Mutating a minibinder against a gammaproteobacterial helix-turn-helix transcriptional regulator

The starting design is a 72-residue minibinder that lays three helices against a helix-turn-helix transcriptional regulator from Gammaproteobacteria. All structures and binding outcomes here are computed; none comes from an experiment.

Target: MKTTYFAGIKIKGLRLENSLSLTKTAEILDITPSYLSLIENGKKQPSRKILAKAAKQFGVSIESFTESPQLLKDLEELTKDSDLSELITVFDTLIKNRS

Starting design: LLEQLERLARTYGHYVFMKFFGNFILRRVAASGEPLSERQAAVLRRYRRMMRAINEADAEELADDDEDDEHN

Predicted starting complex, target first:
């Protein structure tokens, strides 16, 4: 997993959680919507200034943008004794709760 | 298991978690070589549809900025 890809995914997740559109979030971060889209898709690495603005806006630590190794470790540990059928069943329940 | 995974979703954010967990499942499917039941395949199709809808909403916001080629 590429760490530069994670920061963009985290920004997108934070804005969706706060019900902010791509355009509104770009306005808050003082960048264009097209540039934010490139960041979120992993095509551009966000600068530290952009990450600092996002951390302040969303009330998270700047370190949260580099959490992918820990997330992957937590997933592996929780699921290592589960078979694929169980994982897909649990996943179905989790995605249905977003209706 | 479910409650523990739901807690991870809260910790890392729902979108981040679903994207990583979905990818984790897809990798496990590919590695196993196991055929999926129709129900299991339907779950993965629903996941892909959900992710596509999120991306399409963003693409609509960009369309007004990038698709005005009659003025360029």
């Amino acid at each position: 997993m590429k760490t530069t890809y994670f920061a963009g995914i985290k920004i997108k997740g934070l804005r969706l959680e706060n019900s902010l559109s791509l355009t509104k979030t770009a306005e808050i971060l003082d960048i264009t919507p097209s540039y934010l889209s490139l960041i979120e898709n992993g095509k551009k690495q966000p600068s530290r200034k952009i990450l600092a603005k996002a951390a302040k806006q969303f009330g998270v630590s700047i370190e949260s943008f580099t959490e992918s190794p820990q997330l992957l470790k937590d997933l592996e540990e929780l699921t290592k004794d589960s078979d694929l059928s169980e994982l897909i069943t649990v996943f179905d329940t989790l995605i249905k709760n977003r209706s | 298991l479910l409650e523990q995974l739901e807690r991870l979703a809260r910790t890392y954010g729902h979108y981040v978690f679903m994207k990583f967990f979905g990818n984790f499942i897809l990798r496990r499917v590919a590695a196993s070589g196991e055929p999926l039941s129709e129900r299991q395949a339907a779950v993965l199709r629903r996941y892909r549809r959900m992710m596509r809808a999120i991306n399409e909403a963003d693409a609509e916001e960009l369309a007004d900025d990038d698709e005005d080629d009659e003025h360029n």

Binder helices 1 and 2 cover a hydrophobic target surface that includes Leu71, Leu75, Leu78, Phe91 and Leu94, and helix 2 also meets the target helix around Ile9. Helix 3 runs from target Ile88 and Asp92 past Lys12 to Leu22 and Thr23. Each design is made from the best so far, called the reference, and compared with it.

1. F24P/R46H lowers predicted affinity. Binder Phe24 rests on target Glu76 and Thr79, whereas proline makes no lasting contact and may distort helix 2. Binder His46 touches target Ile95 but gives up the arginine's salt bridge to Asp92. Either loss could be responsible.

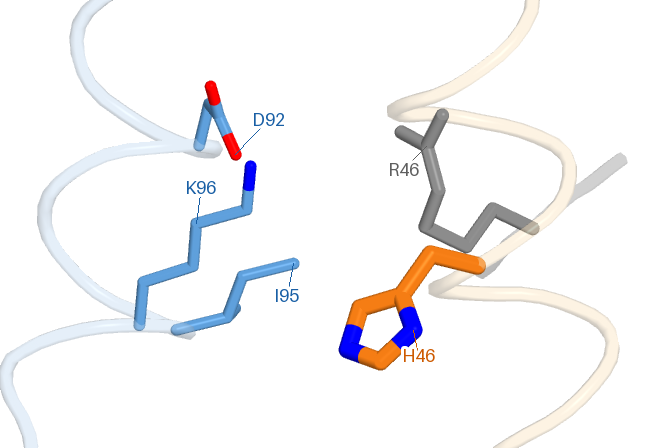
R46H beside target Asp92, Ile95 and Lys96, with the old side chain gray, the new one orange and target residues blue. The close-ups each come from a single predicted structure, whose polar contacts are dashed; the text goes by what most predictions agree on, which may be fewer bonds.

2. With M18L/E61T, computed binding is about the same. Binder Leu18 keeps target Phe91 and trades Leu94 and Ile95 for Arg98. Binder Thr61 loses the hydrogen bonds to target Leu22 and Thr23, which suggests they are dispensable. Neither mutation is kept.

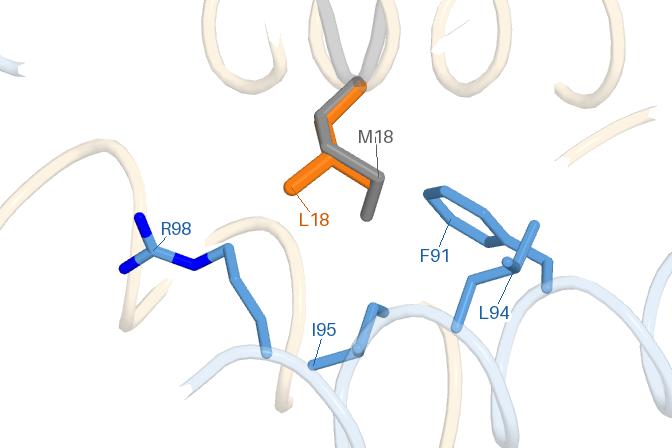
M18L with target Phe91, Leu94, Ile95 and Arg98.

3. F20H/R28N leaves predicted affinity level, and the reference stands. Binder His20 still reaches target Phe6, Ile9, Leu71 and Leu72, though no longer Met1 or Ser68. Binder residue 28 only grazes the target in either form.

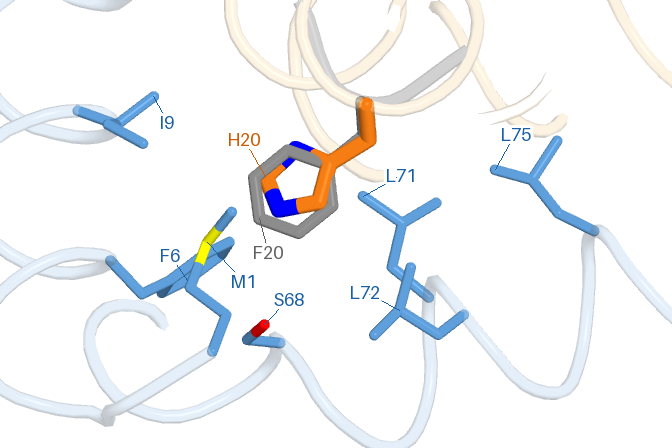
F20H among target Phe6, Ile9, Leu71 and Leu72.

4. Computed binding goes down with E6R/Y15R. Binder Arg15 loses the tyrosine's packing against target Ile9 and Lys12 and lies near Arg98, where like charges probably repel. Binder residue 6 also loosens its contact with target Leu94.

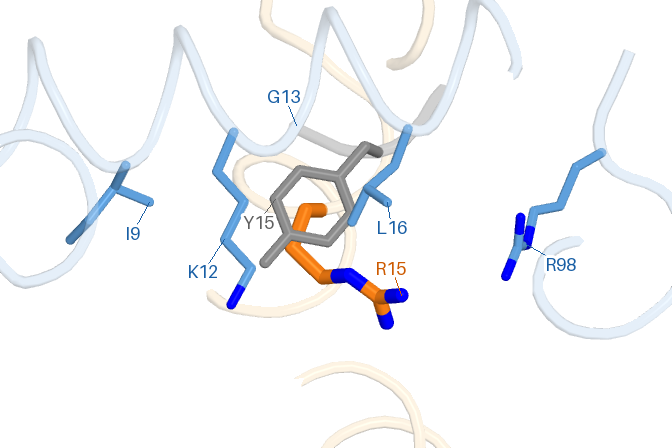
Y15R with target Ile9, Lys12, Gly13, Leu16 and Arg98.

5. For F21Y/V43R, predicted affinity falls. Binder Tyr21 hydrogen-bonds to the backbone of target Leu87 but stops packing against Leu87 and Leu94. Binder Arg43 adds a hydrogen bond to target Thr89 and a salt bridge to Asp92. These bonds may not repay the cost of placing polar groups on a greasy surface.

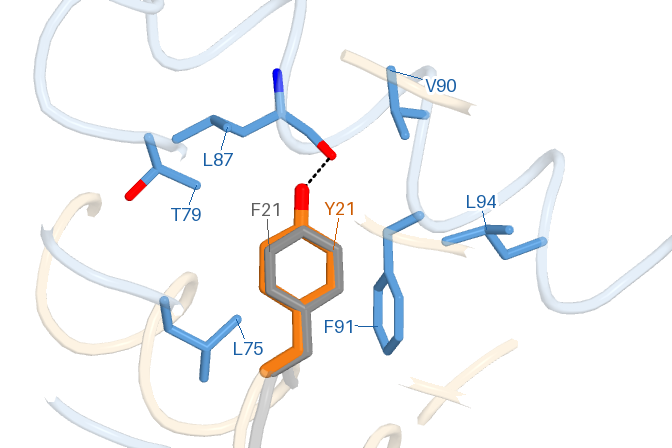
F21Y among target Leu75, Leu87, Phe91 and Leu94.

6. E6D/F24Y makes little difference to computed binding and is not retained. Binder Asp6 stays against target Leu94. Binder Tyr24 exchanges target Glu76 for Leu75 and hydrogen-bonds to Thr79, with no evident benefit.

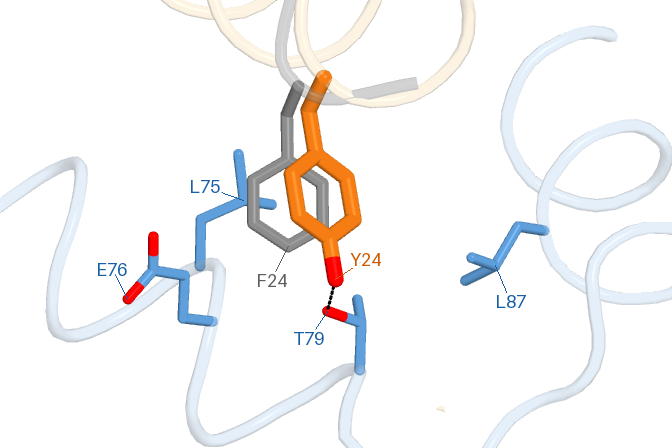
F24Y with target Leu75, Glu76, Thr79 and Leu87.

7. L8N/K19L sends computed binding down. Binder Leu8 lies against target Asp74, Leu75 and Leu78, a patch that asparagine hardly reaches. Binder Leu19 keeps target Ile9 and adds Lys12, while binder Tyr15 loses both. Lost hydrophobic packing is a plausible cause.

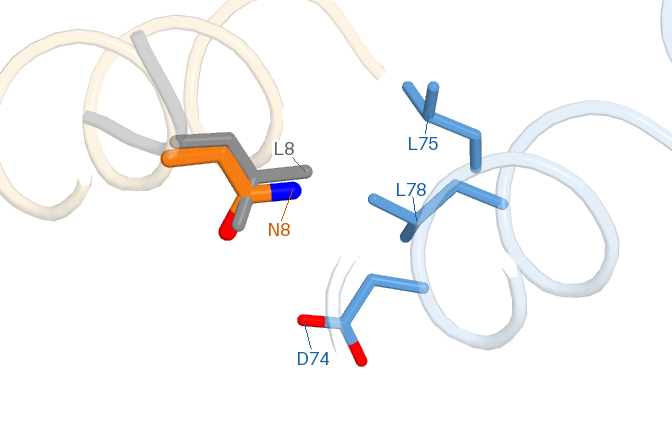
L8N beside target Asp74, Leu75 and Leu78.

8. Predicted affinity falls with K19W/D58W. Binder Trp19 adds target Thr4, and binder Trp58 settles on target Leu16. The aspartate's salt bridges to target Lys12 and Arg15 disappear, which may outweigh the new packing.

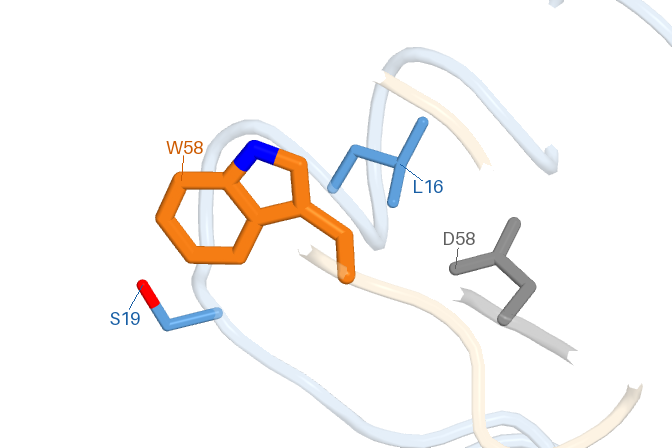
D58W near target Leu16 and Ser19, with the old binder superimposed on the new pose.

9. With G22Y/N55D, predicted affinity rises, and this design becomes the reference. Binder Tyr22 leans on target Phe91, which glycine scarcely reaches. Binder Asp55 turns a hydrogen bond with target Lys12 into a salt bridge. Both changes suit their partners, but their contributions cannot be separated.

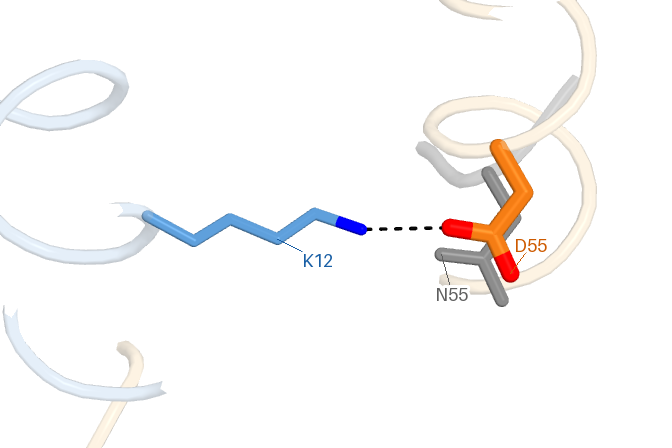
N55D beside target Lys12.

10. F24Y/E61R holds computed binding steady, so design 9 remains the reference. Binder Tyr24 again hydrogen-bonds to target Thr79. Binder Arg61 only brushes target Thr23, a further sign that the glutamate's hydrogen bonds matter little.

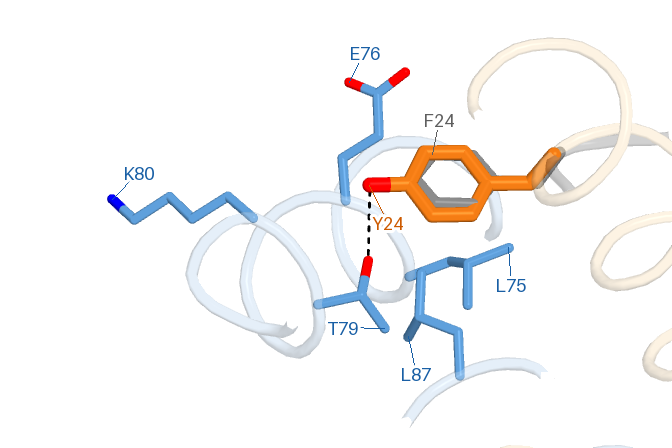
F24Y with target Leu75, Glu76, Thr79 and Lys80.

11. After F21I/F24I, predicted affinity is essentially unchanged, and the pair is set aside. Binder Ile21 retains target Leu75 and Phe91 but drops Leu87 and Leu94, while binder Ile24 keeps only target Leu75. Neither position appears to need an aromatic ring.

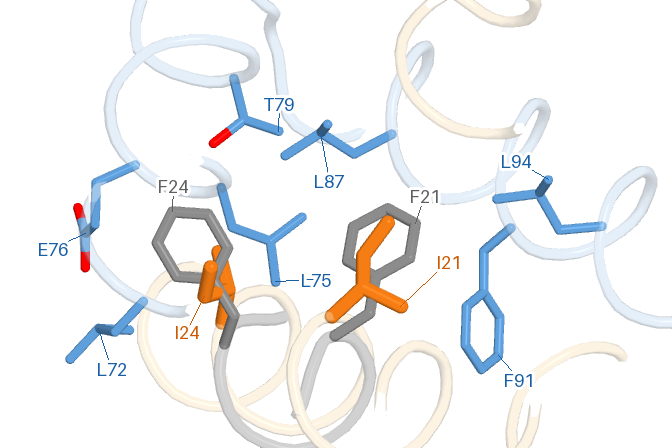
F21I/F24I among target Leu75, Glu76, Thr79, Leu87, Phe91 and Leu94.

12. Computed binding goes down sharply with V16I/D55P. Binder Ile16 meets target Phe6, Ile9 and Lys10, just as valine does. Binder Pro55 loses the salt bridge to target Lys12 and may disrupt helix 3, making it the likelier cause.

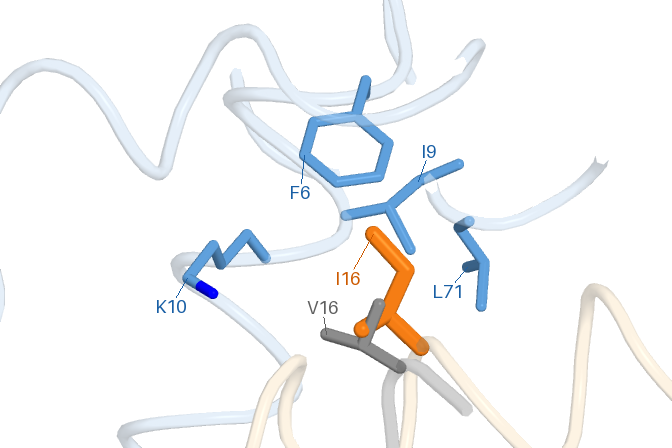
V16I with target Phe6, Ile9, Lys10 and Leu71.

13. Y15T/D55K lowers predicted affinity. Binder Thr15 hydrogen-bonds to target Glu17 but lacks the ring's packing against Ile9, Lys12 and Leu16. Binder Lys55 has no stable contact, and probably faces repulsion from target Lys12 in place of the salt bridge.

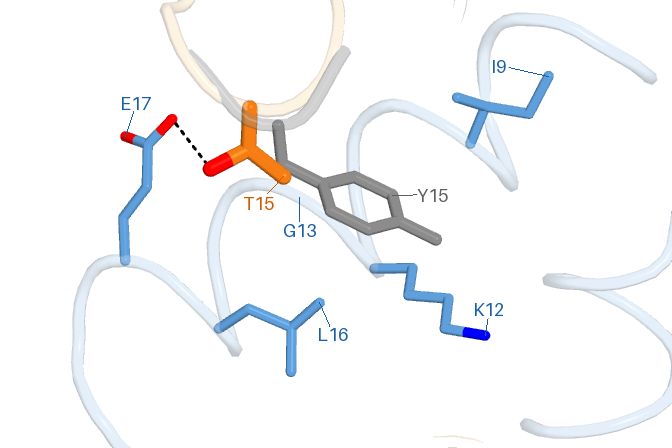
Y15T with target Ile9, Lys12, Gly13, Leu16 and Glu17.

14. For E6V/R28H, computed binding stays about level and the reference is unchanged. Binder Val6 only skims target Leu94. Binder His28 keeps target Leu87 but loses the hydrogen bonds to Thr79 and Ser82 that arginine makes in this reference, apparently at little cost.

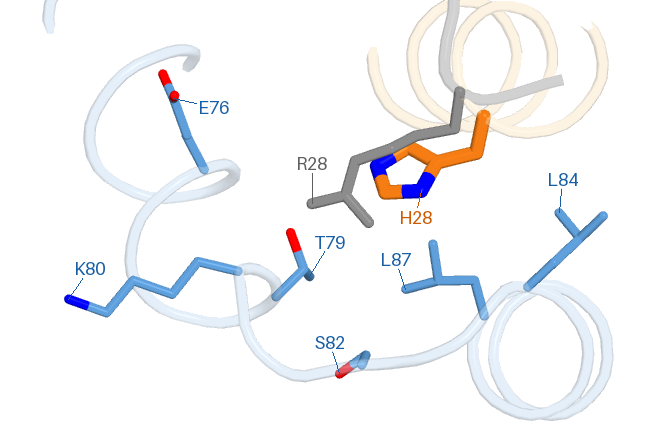
R28H near target Thr79, Ser82, Leu84 and Leu87.

15. Computed binding goes up with F20A/F21L, giving a new reference. Binder Ala20 keeps target Leu71 and releases Phe6, Ser68 and Leu72, while binder Leu21 keeps only target Phe91. Elsewhere, binder Leu2, Leu5 and Tyr12 gain contacts with target Val90, Leu94 and the Leu71 backbone, respectively, though other helix 1 contacts vanish. Smaller side chains may let the helices seat better, but the contacts alone do not explain the gain.

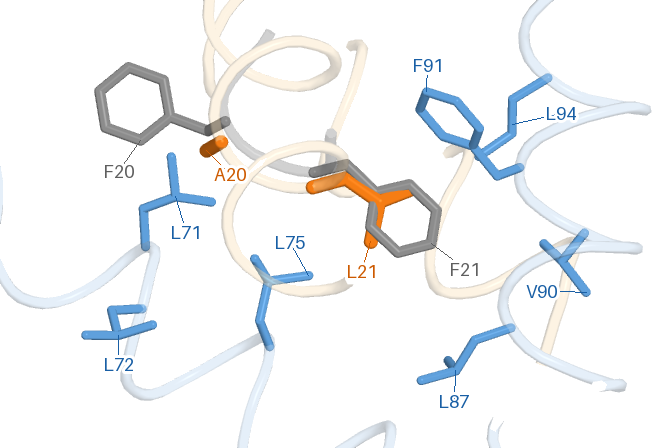
F20A/F21L among target Leu71, Leu72, Leu75, Leu87, Phe91 and Leu94.

16. L1Y/Q40R brings a large fall in predicted affinity. Binder Tyr1 trades target Glu86 for a hydrogen bond to Ser82, and binder Arg40 adds target Ser85 to Ile88. Binder Leu2, His14 and Phe24 each lose packing, hinting at a shifted fit, although the size of the fall is unexplained.

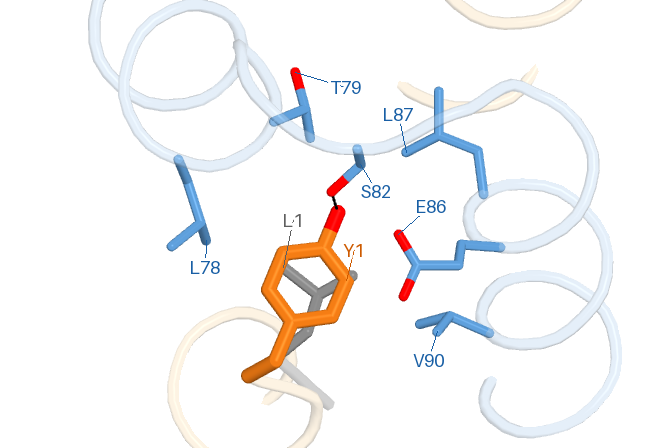
L1Y with target Leu78, Ser82, Glu86 and Val90.

17. With V43D/E61Y, computed binding goes down steeply. Binder Asp43 keeps target Ile88 but loses Asp92, plausibly through charge repulsion. Binder Tyr61 still hydrogen-bonds to target Thr23 and now reaches Pro33 and Ser37. The earlier tolerance at position 61 points toward Asp43, without excluding the bulky tyrosine.

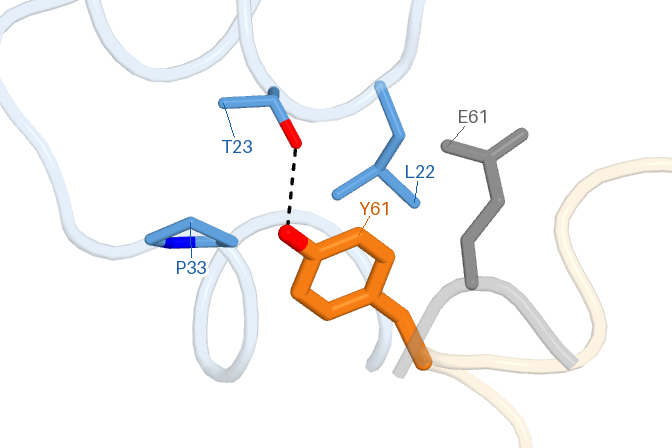
E61Y near target Leu22, Thr23 and Pro33, with the old binder superimposed on the new pose.

18. Predicted affinity falls for L2N/Y47W. Binder Asn2 keeps target Val90 but loses Thr93 and Leu94. Binder Trp47 covers target Phe91 and Ile95 as tyrosine does, so the missing leucine is the more apparent explanation.

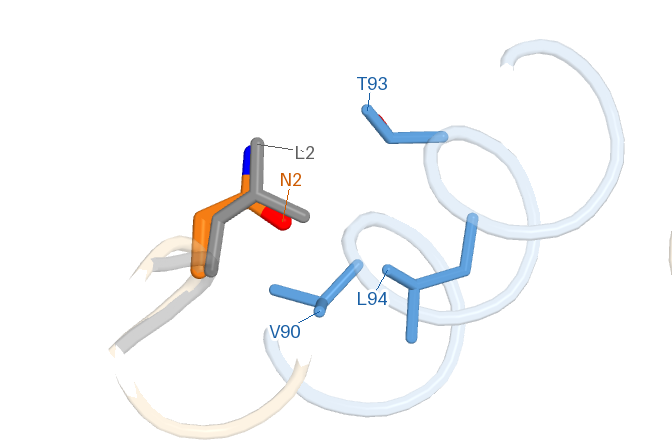
L2N beside target Val90, Thr93 and Leu94.

The best overall is design 15, which carries F20A/F21L/G22Y/N55D. Its predicted affinity is far above that of the start, and its interface is modelled with confidence.

Final design: LLEQLERLARTYGHYVFMKALYNFILRRVAASGEPLSERQAAVLRRYRRMMRAIDEADAEELADDDEDDEHN

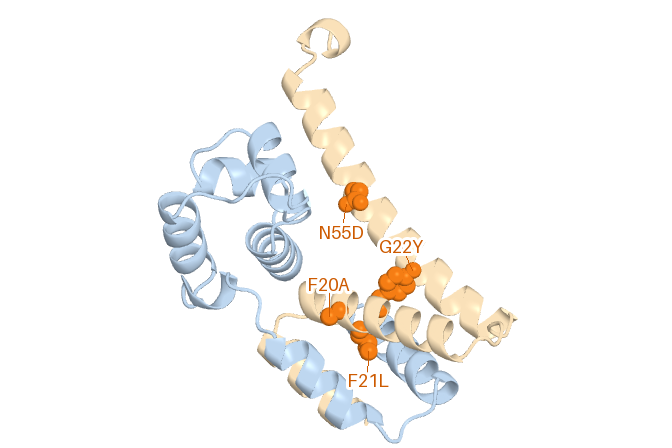
The final complex, with the target pale blue, the binder pale orange and the F20A/F21L/G22Y/N55D side chains as orange spheres.

Because the mutations come in pairs, the preferences of single positions are inferences. The predictions favor broad hydrophobic coverage: binder Leu2 on target Val90 and Leu94, binder Leu8 on target Leu78, and binder Tyr15 across target Ile9 to Leu16. In the middle of helix 2 they favor the compact pair Ala20 and Leu21, with Tyr22 against target Phe91. Along helix 3 they favor complementary charges, with binder Asp55, Asp58 and Arg46 facing target Lys12, Arg15 and Asp92, respectively, and a small nonpolar residue at binder position 43.

Binder positions 6, 24, 28 and 61 accept some variation, and extra hydrogen bonds do not reliably raise predicted affinity. The predictions argue against prolines within the helices, polar replacements for binder Leu2 or Leu8, loss of the ring at 15, either charge at 43, and removal of the acids at 55 and 58. They also disfavor enlarging binder residues 1 and 40 together.